Mutating a helical minibinder against a nucleotidyltransferase domain

The starting design was a 63-residue minibinder with two helices, and it had no reliably predicted way of sitting on its target, a nucleotidyltransferase domain-containing protein from a Deltaproteobacteria bacterium. All structures and binding outcomes here were computed, not measured in an assay.

Target sequence: MLRVHPLSRCASRHRSRRCLLGCPGPGGPACRGEDSSVGEDSAPSRAVARWLARRLPALLRRYGVEAAYLFGSWARGEADRLSDIDLIVVARSRRPFVDRFRDFPELLRAPAGIELLIYTPDEFARLRRTNRFVRHVLREAKRVV

Starting binder sequence: MRREIIQQIRELLRLIRRQAREFARSLARARSREDARLRTRMFRQFLRFYLQDLRYNLRELAQ

In silico complex, binder last:
Amino acid sequence: MLRVHPLSRCASRHRSRRCLLGCPGPGGPACRGEDSSVGEDSAPSRAVARWLARRLPALLRRYGVEAAYLFGSWARGEADRLSDIDLIVVARSRRPFVDRFRDFPELLRAPAGIELLIYTPDEFARLRRTNRFVRHVLREAKRVV
Amino acid sequence: MRREIIQQIRELLRLIRRQAREFARSLARARSREDARLRTRMFRQFLRFYLQDLRYNLRELAQ
């Protein structure tokens, strides 16, 4: 009773280990590989993260945008493997809002689903002052450029 | 007090109406199914954000 045996030190992450051994996941069955699967199921895509960190800023600078903000699950650090990219782009345009995507074709080739909101500088300045949703989003956004 | 919120709601509705007209014109010019899908996707994204702002303003007005 006084001996607290730290069985959890044995740390079988499965009920049996298979515990080591065996569980849904090892070599044959799934159990044996769950160490690798654990990271994959809950982690965001490394390809997407790399694209966000390296390719996206370079593309946006080449397009000459004035600013861009990543928001949503990627900005909050809560992204998973299926998470879309949520991006606000601030750039001059003479196009109607629904057509502005035509000036940014490489963004449409992102390695995950992408939601683009493309505002002109004047529109964005007004939205930051008056639009409650934009102000909410920007509290957690990460500036890309 | 409530007048400023009502004015913001009126401005949002006018903006939504203008963008719906622009979307209809843009969709009528679409030359392929892919082009039409992209224009529709952009309009849905516009609606998502502006309808959320309208919802926030309506909630504040109801208080």

The first mutant combined Gln8→His and Gln19→Tyr in the binder's helix 1 with Met42→Glu and Asp53→Ser in helix 2. It was predicted to bind less tightly than the start. Its placement was also uncertain, so contacts could not explain why.

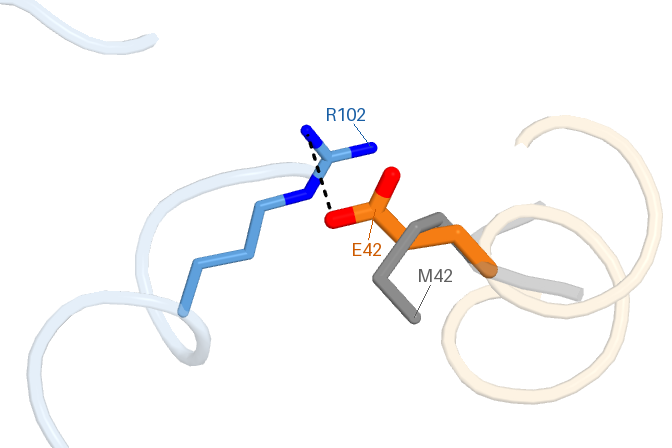
Met42→Glu near target Arg102, with the old binder laid onto the new pose, the old side chain gray, the new one orange and target residues blue. The close-ups each come from a single predicted structure, whose polar contacts are dashed; the text counts only contacts that most of the models share.

The next mutant of the starting design carried Leu38→Phe, Arg48→Asn, Tyr50→Pro and Glu60→His, all in helix 2. Predicted affinity decreased. No clear pose emerged, though proline in mid-helix may have disturbed the fold.

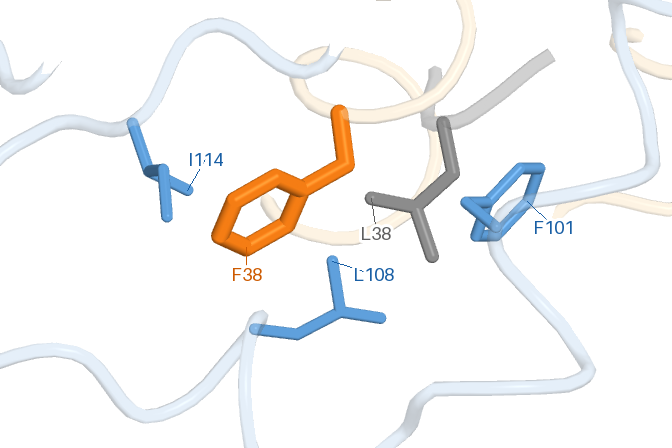
Leu38→Phe with target Phe101, Leu108 and Ile114.

Leu38→Phe was then paired with Phe49→Met. Computed binding went down relative to the start. With the docking still unsettled, neither hydrophobic swap could be singled out.

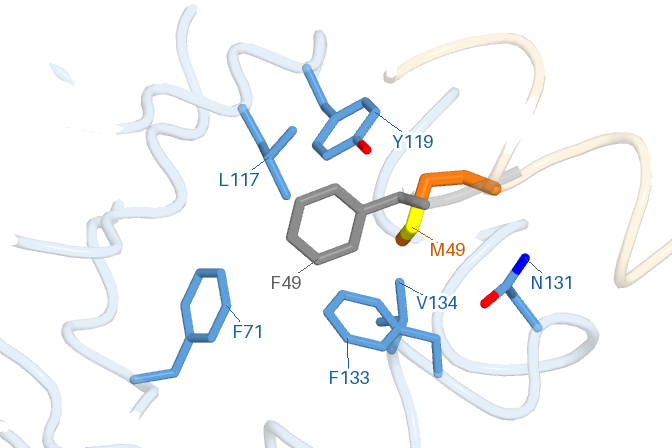
Phe49→Met among target Phe71, Leu117, Tyr119 and Phe133.

Another mutant combined Gln19→Phe, Leu38→Tyr, Gln45→Glu and Tyr50→Arg. The prediction was worse than for the start, again without a dependable structure to explain it.

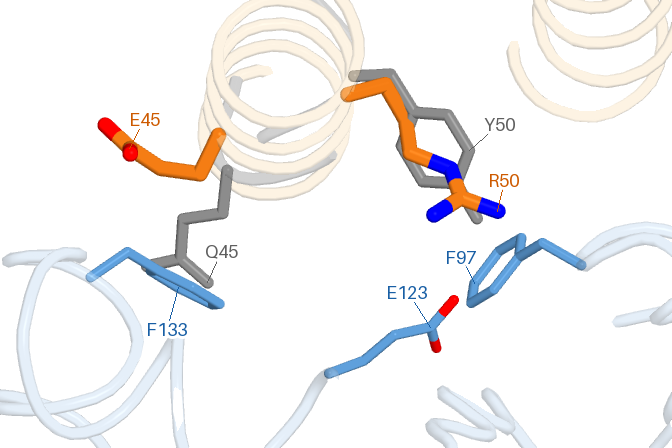
Gln45→Glu and Tyr50→Arg with target Phe97, Glu123 and Phe133, the old binder laid onto the new pose.

Gln8→Asp and Leu38→Met changed one position in each helix. The modelled interface was far better than the start's, and the binder now had a defined position. Met38 rested against target Phe101, while Asp8 grazed target Thr130 and Arg132. A flexible hydrophobe beside an aromatic ring and an acid near an arginine could both have helped. This became the best design so far.

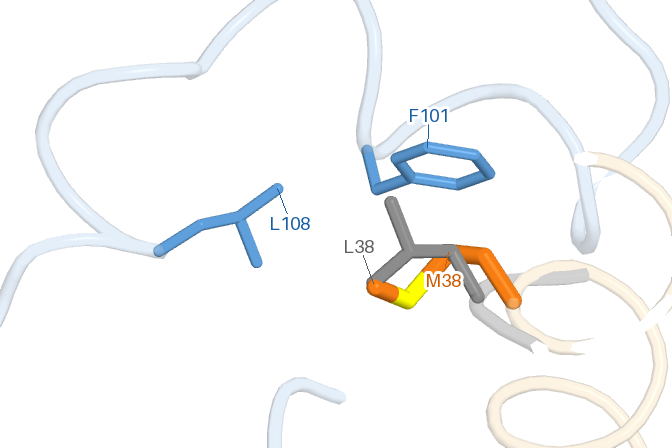
Leu38→Met with target Phe101 and Leu108.

On that design, Tyr56→Gln replaced a helix 2 ring that lay against target Arg132, Phe133 and His136. The mutant was expected to bind far less tightly. It could no longer be placed reliably, suggesting that the ring anchored this version of the binder.

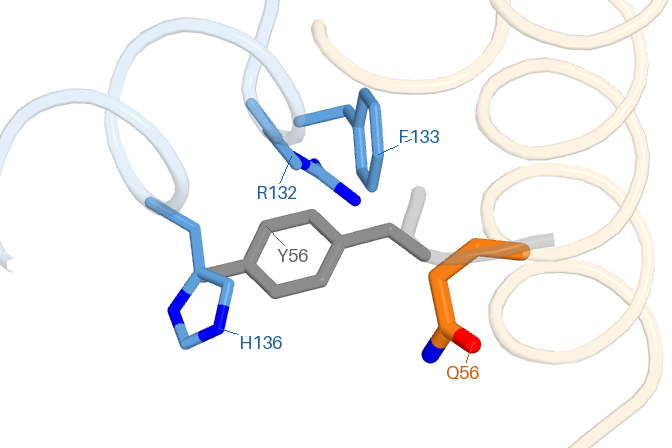
Tyr56→Gln with target Arg132, Phe133 and His136.

Arg39→Lys altered a helix 2 residue that formed a salt bridge with target Asp99, touched target Phe101 and sat near the like-charged target Arg102. Predicted affinity increased, and the mutation was kept. Lysine retained the bridge and gave up the packing. Its smaller charged group may have fitted better beside Arg102, although that repulsion remained and binder Arg31 also came near it.

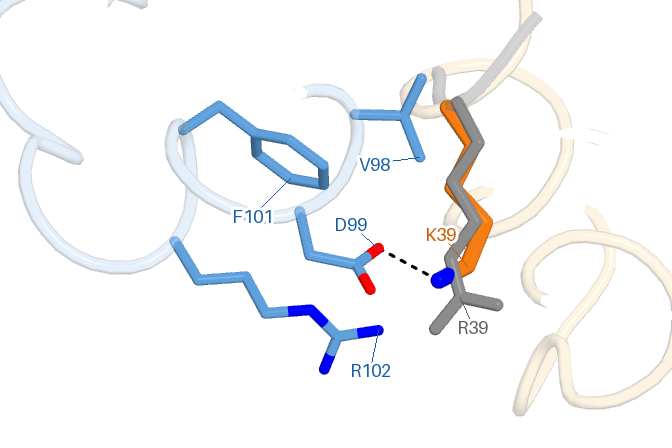
Arg39→Lys with target Val98, Asp99, Phe101 and Arg102.

Next came Gln19→Met, Gln45→Thr, Tyr50→Asn and Tyr56→Gln. Gln19 had brushed target Phe97, Gln45 had hydrogen-bonded to the target backbone at Ile114 and Leu116, Tyr50 had bonded to target Tyr119, and Tyr56 had covered target Arg132, Phe133 and His136. Computed binding went up, and all four were carried forward.

Met19 packed against Phe97, Thr45 hydrogen-bonded to target Glu115 and touched target Leu117, and Asn50 bonded to target Asn131. Binder Asp8 gained a salt bridge to target Arg135. Gln56 made no lasting contact, so the other changes apparently made up for the ring whose removal had earlier been so costly.

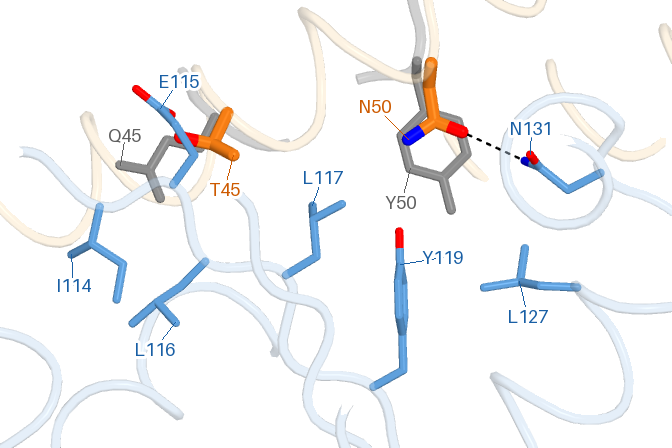
Gln45→Thr and Tyr50→Asn with target Glu115, Leu117, Tyr119 and Asn131.

Asn50→Tyr restored the original residue in place of the one bonded to target Asn131. The prediction was far worse than for the best design so far. Tyrosine reached target Tyr119 and Phe133, but binder Asp8 lost target Arg135, and binder Glu11 lost target Arg126 and Thr130. This isolated the value of Asn50, whose small polar side chain probably let helix 1 settle against the target.

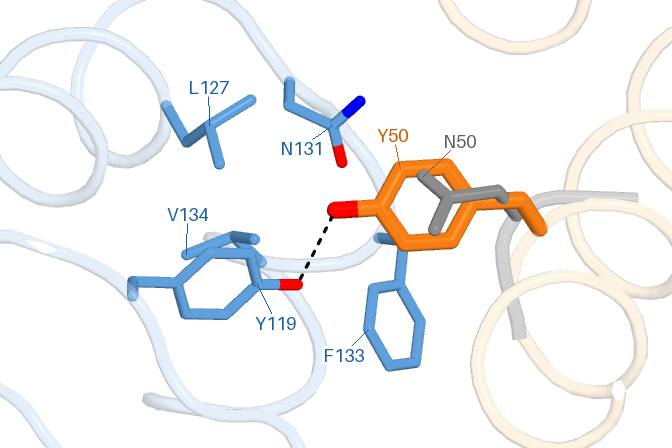
Asn50→Tyr with target Tyr119, Asn131 and Phe133.

Met19→Phe, Glu22→His, Phe23→Pro and Phe49→Tyr came together. The first three sites, in helix 1, had faced target Pro96, Phe97 and Val98, while Phe49 had nestled among target Phe71, Leu117 and Phe133. The modelled interface was much poorer. Phe19 extended to target Tyr119 and Glu123 and Tyr49 kept the same neighbours, but His22 and Pro23 fell out of contact. Helix disruption by proline was a plausible cause, though not tested alone.

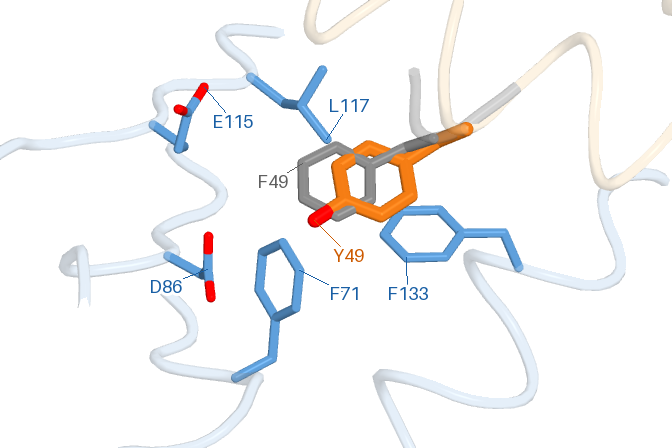
Phe49→Tyr with target Phe71, Asp86, Glu115, Leu117 and Phe133.

Another mutant carried Leu12→Asn, Lys39→Glu, Phe49→Val and Asn57→Asp. Leu12 had skimmed target Asn131, Lys39 had paired with target Asp99, Phe49 had filled its hydrophobic patch, and Asn57 had touched target Arg132. It was predicted to bind less tightly. Glu39 bridged to target Arg102 and Asp57 to Arg132, but Glu39 also faced the negative Asp99, and Val49 no longer reached target Phe71. Repulsion and lost packing may have outweighed the new bridges.

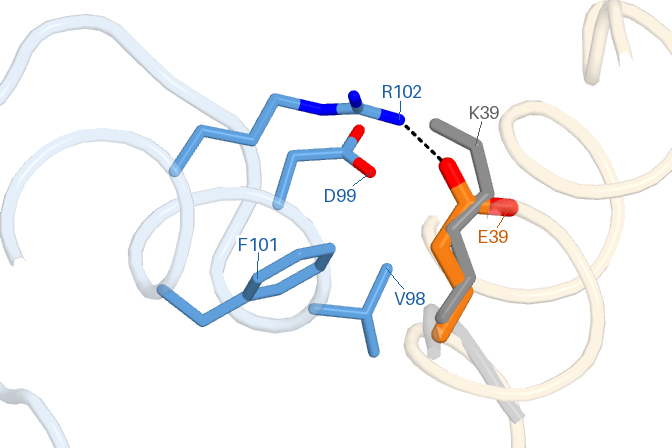
Lys39→Glu with target Val98, Asp99, Phe101 and Arg102.

Phe46→Leu replaced a helix 2 ring that leaned on target Phe97. Expected affinity fell. Leucine still met Phe97 and added target Tyr119, yet binder Asp8 and Glu11 lost their bridges to target Arg135 and Arg126. The larger ring may have held the binder at an angle that suited those pairs.

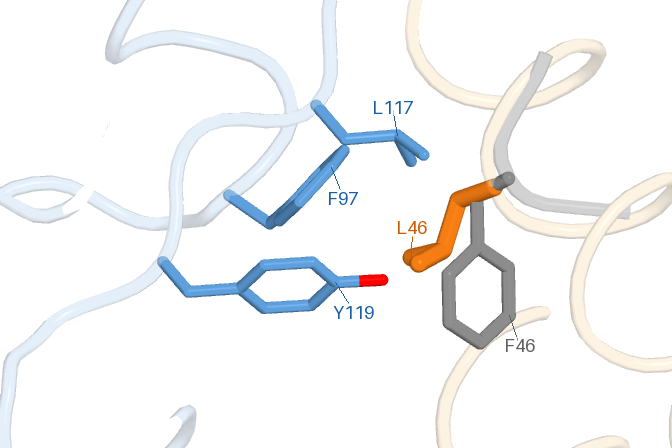
Phe46→Leu with target Phe97, Leu117 and Tyr119.

Asp8→Glu, Glu11→Asp, Leu15→Ser and Met38→His followed. Asp8 had bridged to target Arg132 and Arg135, and Glu11 to target Arg126. Leu15 had grazed target Leu127 and Asn131, and Met38 had lain on target Phe101 and Leu108. Computed binding stayed about flat, and the mutations were not kept. Glu8 retained Arg132, Asp11 and Ser15 had no steady partners, and His38 packed where methionine had. New packing elsewhere, including binder Met42 on target Phe97, may have offset the losses.

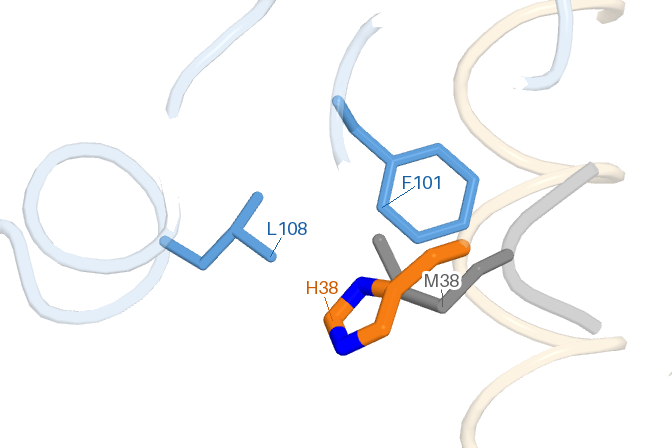
Met38→His with target Phe101 and Leu108.

Asn57→Leu changed a residue late in helix 2 that touched target Arg132. The prediction was better, making this the best design so far. Leucine met the same arginine, perhaps suiting the hydrocarbon part of its side chain. Arg132 exchanged its salt bridge with binder Asp8 for one with binder Asp53, and binder Leu15 settled onto target Leu127.

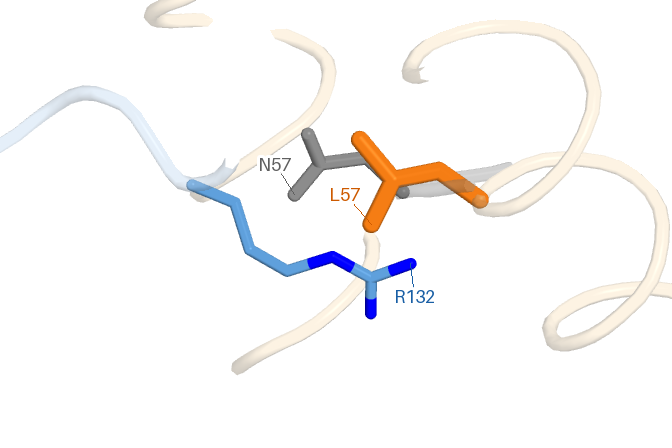
Asn57→Leu with target Arg132.

The next mutant combined Leu12→Tyr, Met42→Val, Thr45→Phe and Asp53→Tyr. Leu12 had lightly touched target Asn131, Met42 had covered target Val98 and Phe101, Thr45 had bonded to target Glu115, and Asp53 had engaged target Arg132 and the target backbone at Phe133. The modelled interface was far worse. The new rings found many neighbours, but the polar bonds at 45 and 53 vanished, Val42 missed Phe101, and binder Phe49 lost target Leu117. Bulk probably displaced better-matched interactions.

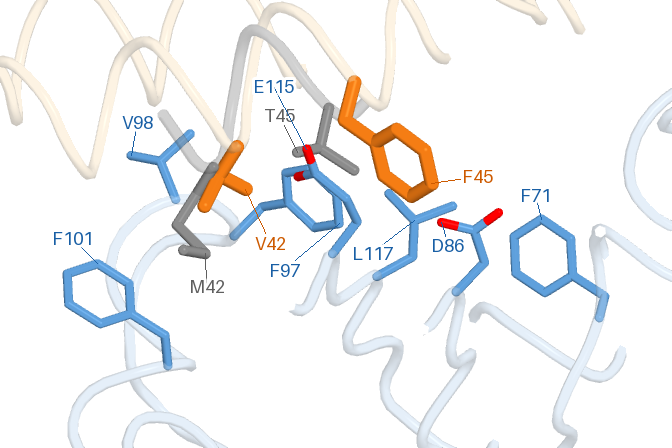
Thr45→Phe and Met42→Val with target Phe71, Val98, Phe101, Glu115 and Leu117.

Glu11→Arg, Leu15→Glu, Arg31→His and Arg41→Glu redistributed charge. Glu11 had brushed target Thr130, Leu15 had rested on target Leu127, Arg31 in the loop had sat near target Arg102, and Arg41 had bonded to the target backbone at Ile114. The mutant was expected to bind much less tightly. The binder shifted, and although Glu15 paired with target Arg126, Arg11 put positive charge beside that same residue and Glu41 lost contact. Either could have contributed.

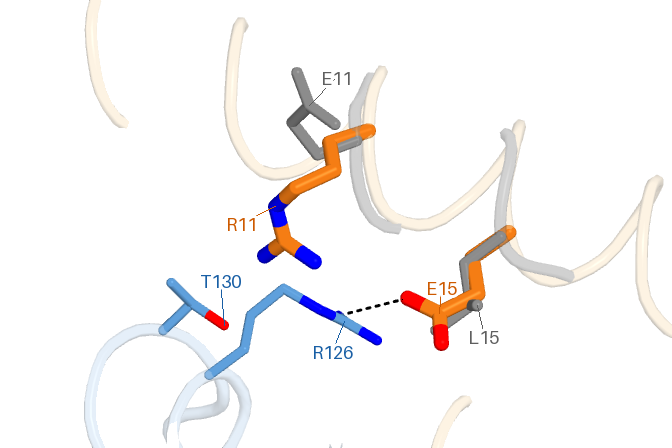
Glu11→Arg and Leu15→Glu with target Arg126 and Thr130, the old binder laid onto the new pose.

Leu12→Ile, Leu15→Asp, Ser26→Glu and Asp53→Glu were made together. The leucines had lain by target Asn131 and Leu127 respectively, Ser26 in helix 1 had hydrogen-bonded to target Asp99, and Asp53 had held target Arg132 and Phe133. Predicted affinity increased, and all four were kept. Asp15 bridged to target Arg126 and bonded to Asn131, while the longer Glu53 kept the Arg132 bridge and hydrogen-bonded to target His136. Glu26 packed against target Pro96 and Val98 despite the nearby Asp99, and Ile12 remained peripheral. A closer match to the target's basic patch was a likely reason, though no single mutation could be credited.

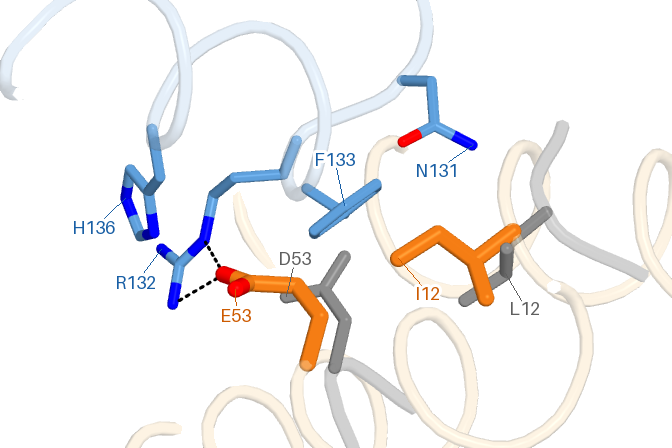
Asp53→Glu and Leu12→Ile with target Asn131, Arg132, Phe133 and His136.

That mutant was the best design overall, with a confidently modelled interface and far better predicted binding than the start.

Final binder sequence: MRREIIQDIREILRDIRRMAREFARELARARSREDARMKTRMFRTFLRFNLQELRQLLRELAQ

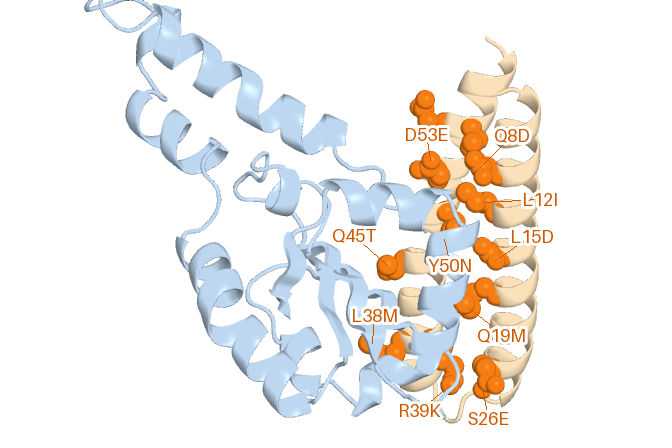
The whole final complex, with the target pale blue, the binder pale orange and side chains that differ from the start as orange spheres.

Against this target, the predictions favored a hydrophobic centre: binder Met19 and Phe46 on target Phe97, Met38 and Met42 around target Phe101, and Phe49 among target Phe71, Leu117 and Phe133. Beside it they favored small hydrogen-bonding residues, Asn50 for target Asn131 and Thr45 for target Glu115. Acids at binder positions 8, 15, 53 and 60 complemented target Arg126, Arg132 and Arg135, with Leu57 lying along Arg132 and Lys39 pairing with target Asp99. The support was clearest for Lys39, Phe46, Asn50 and Leu57, each compared through a single mutation.

The predictions disfavored a large ring at binder position 50 and the smaller leucine at 46. Less certainly, because these changes came in groups, they disfavored proline within a helix, charge reversals at 11, 39 and 41, and aromatic replacements for the polar residues at 45 and 53, even where those added contacts.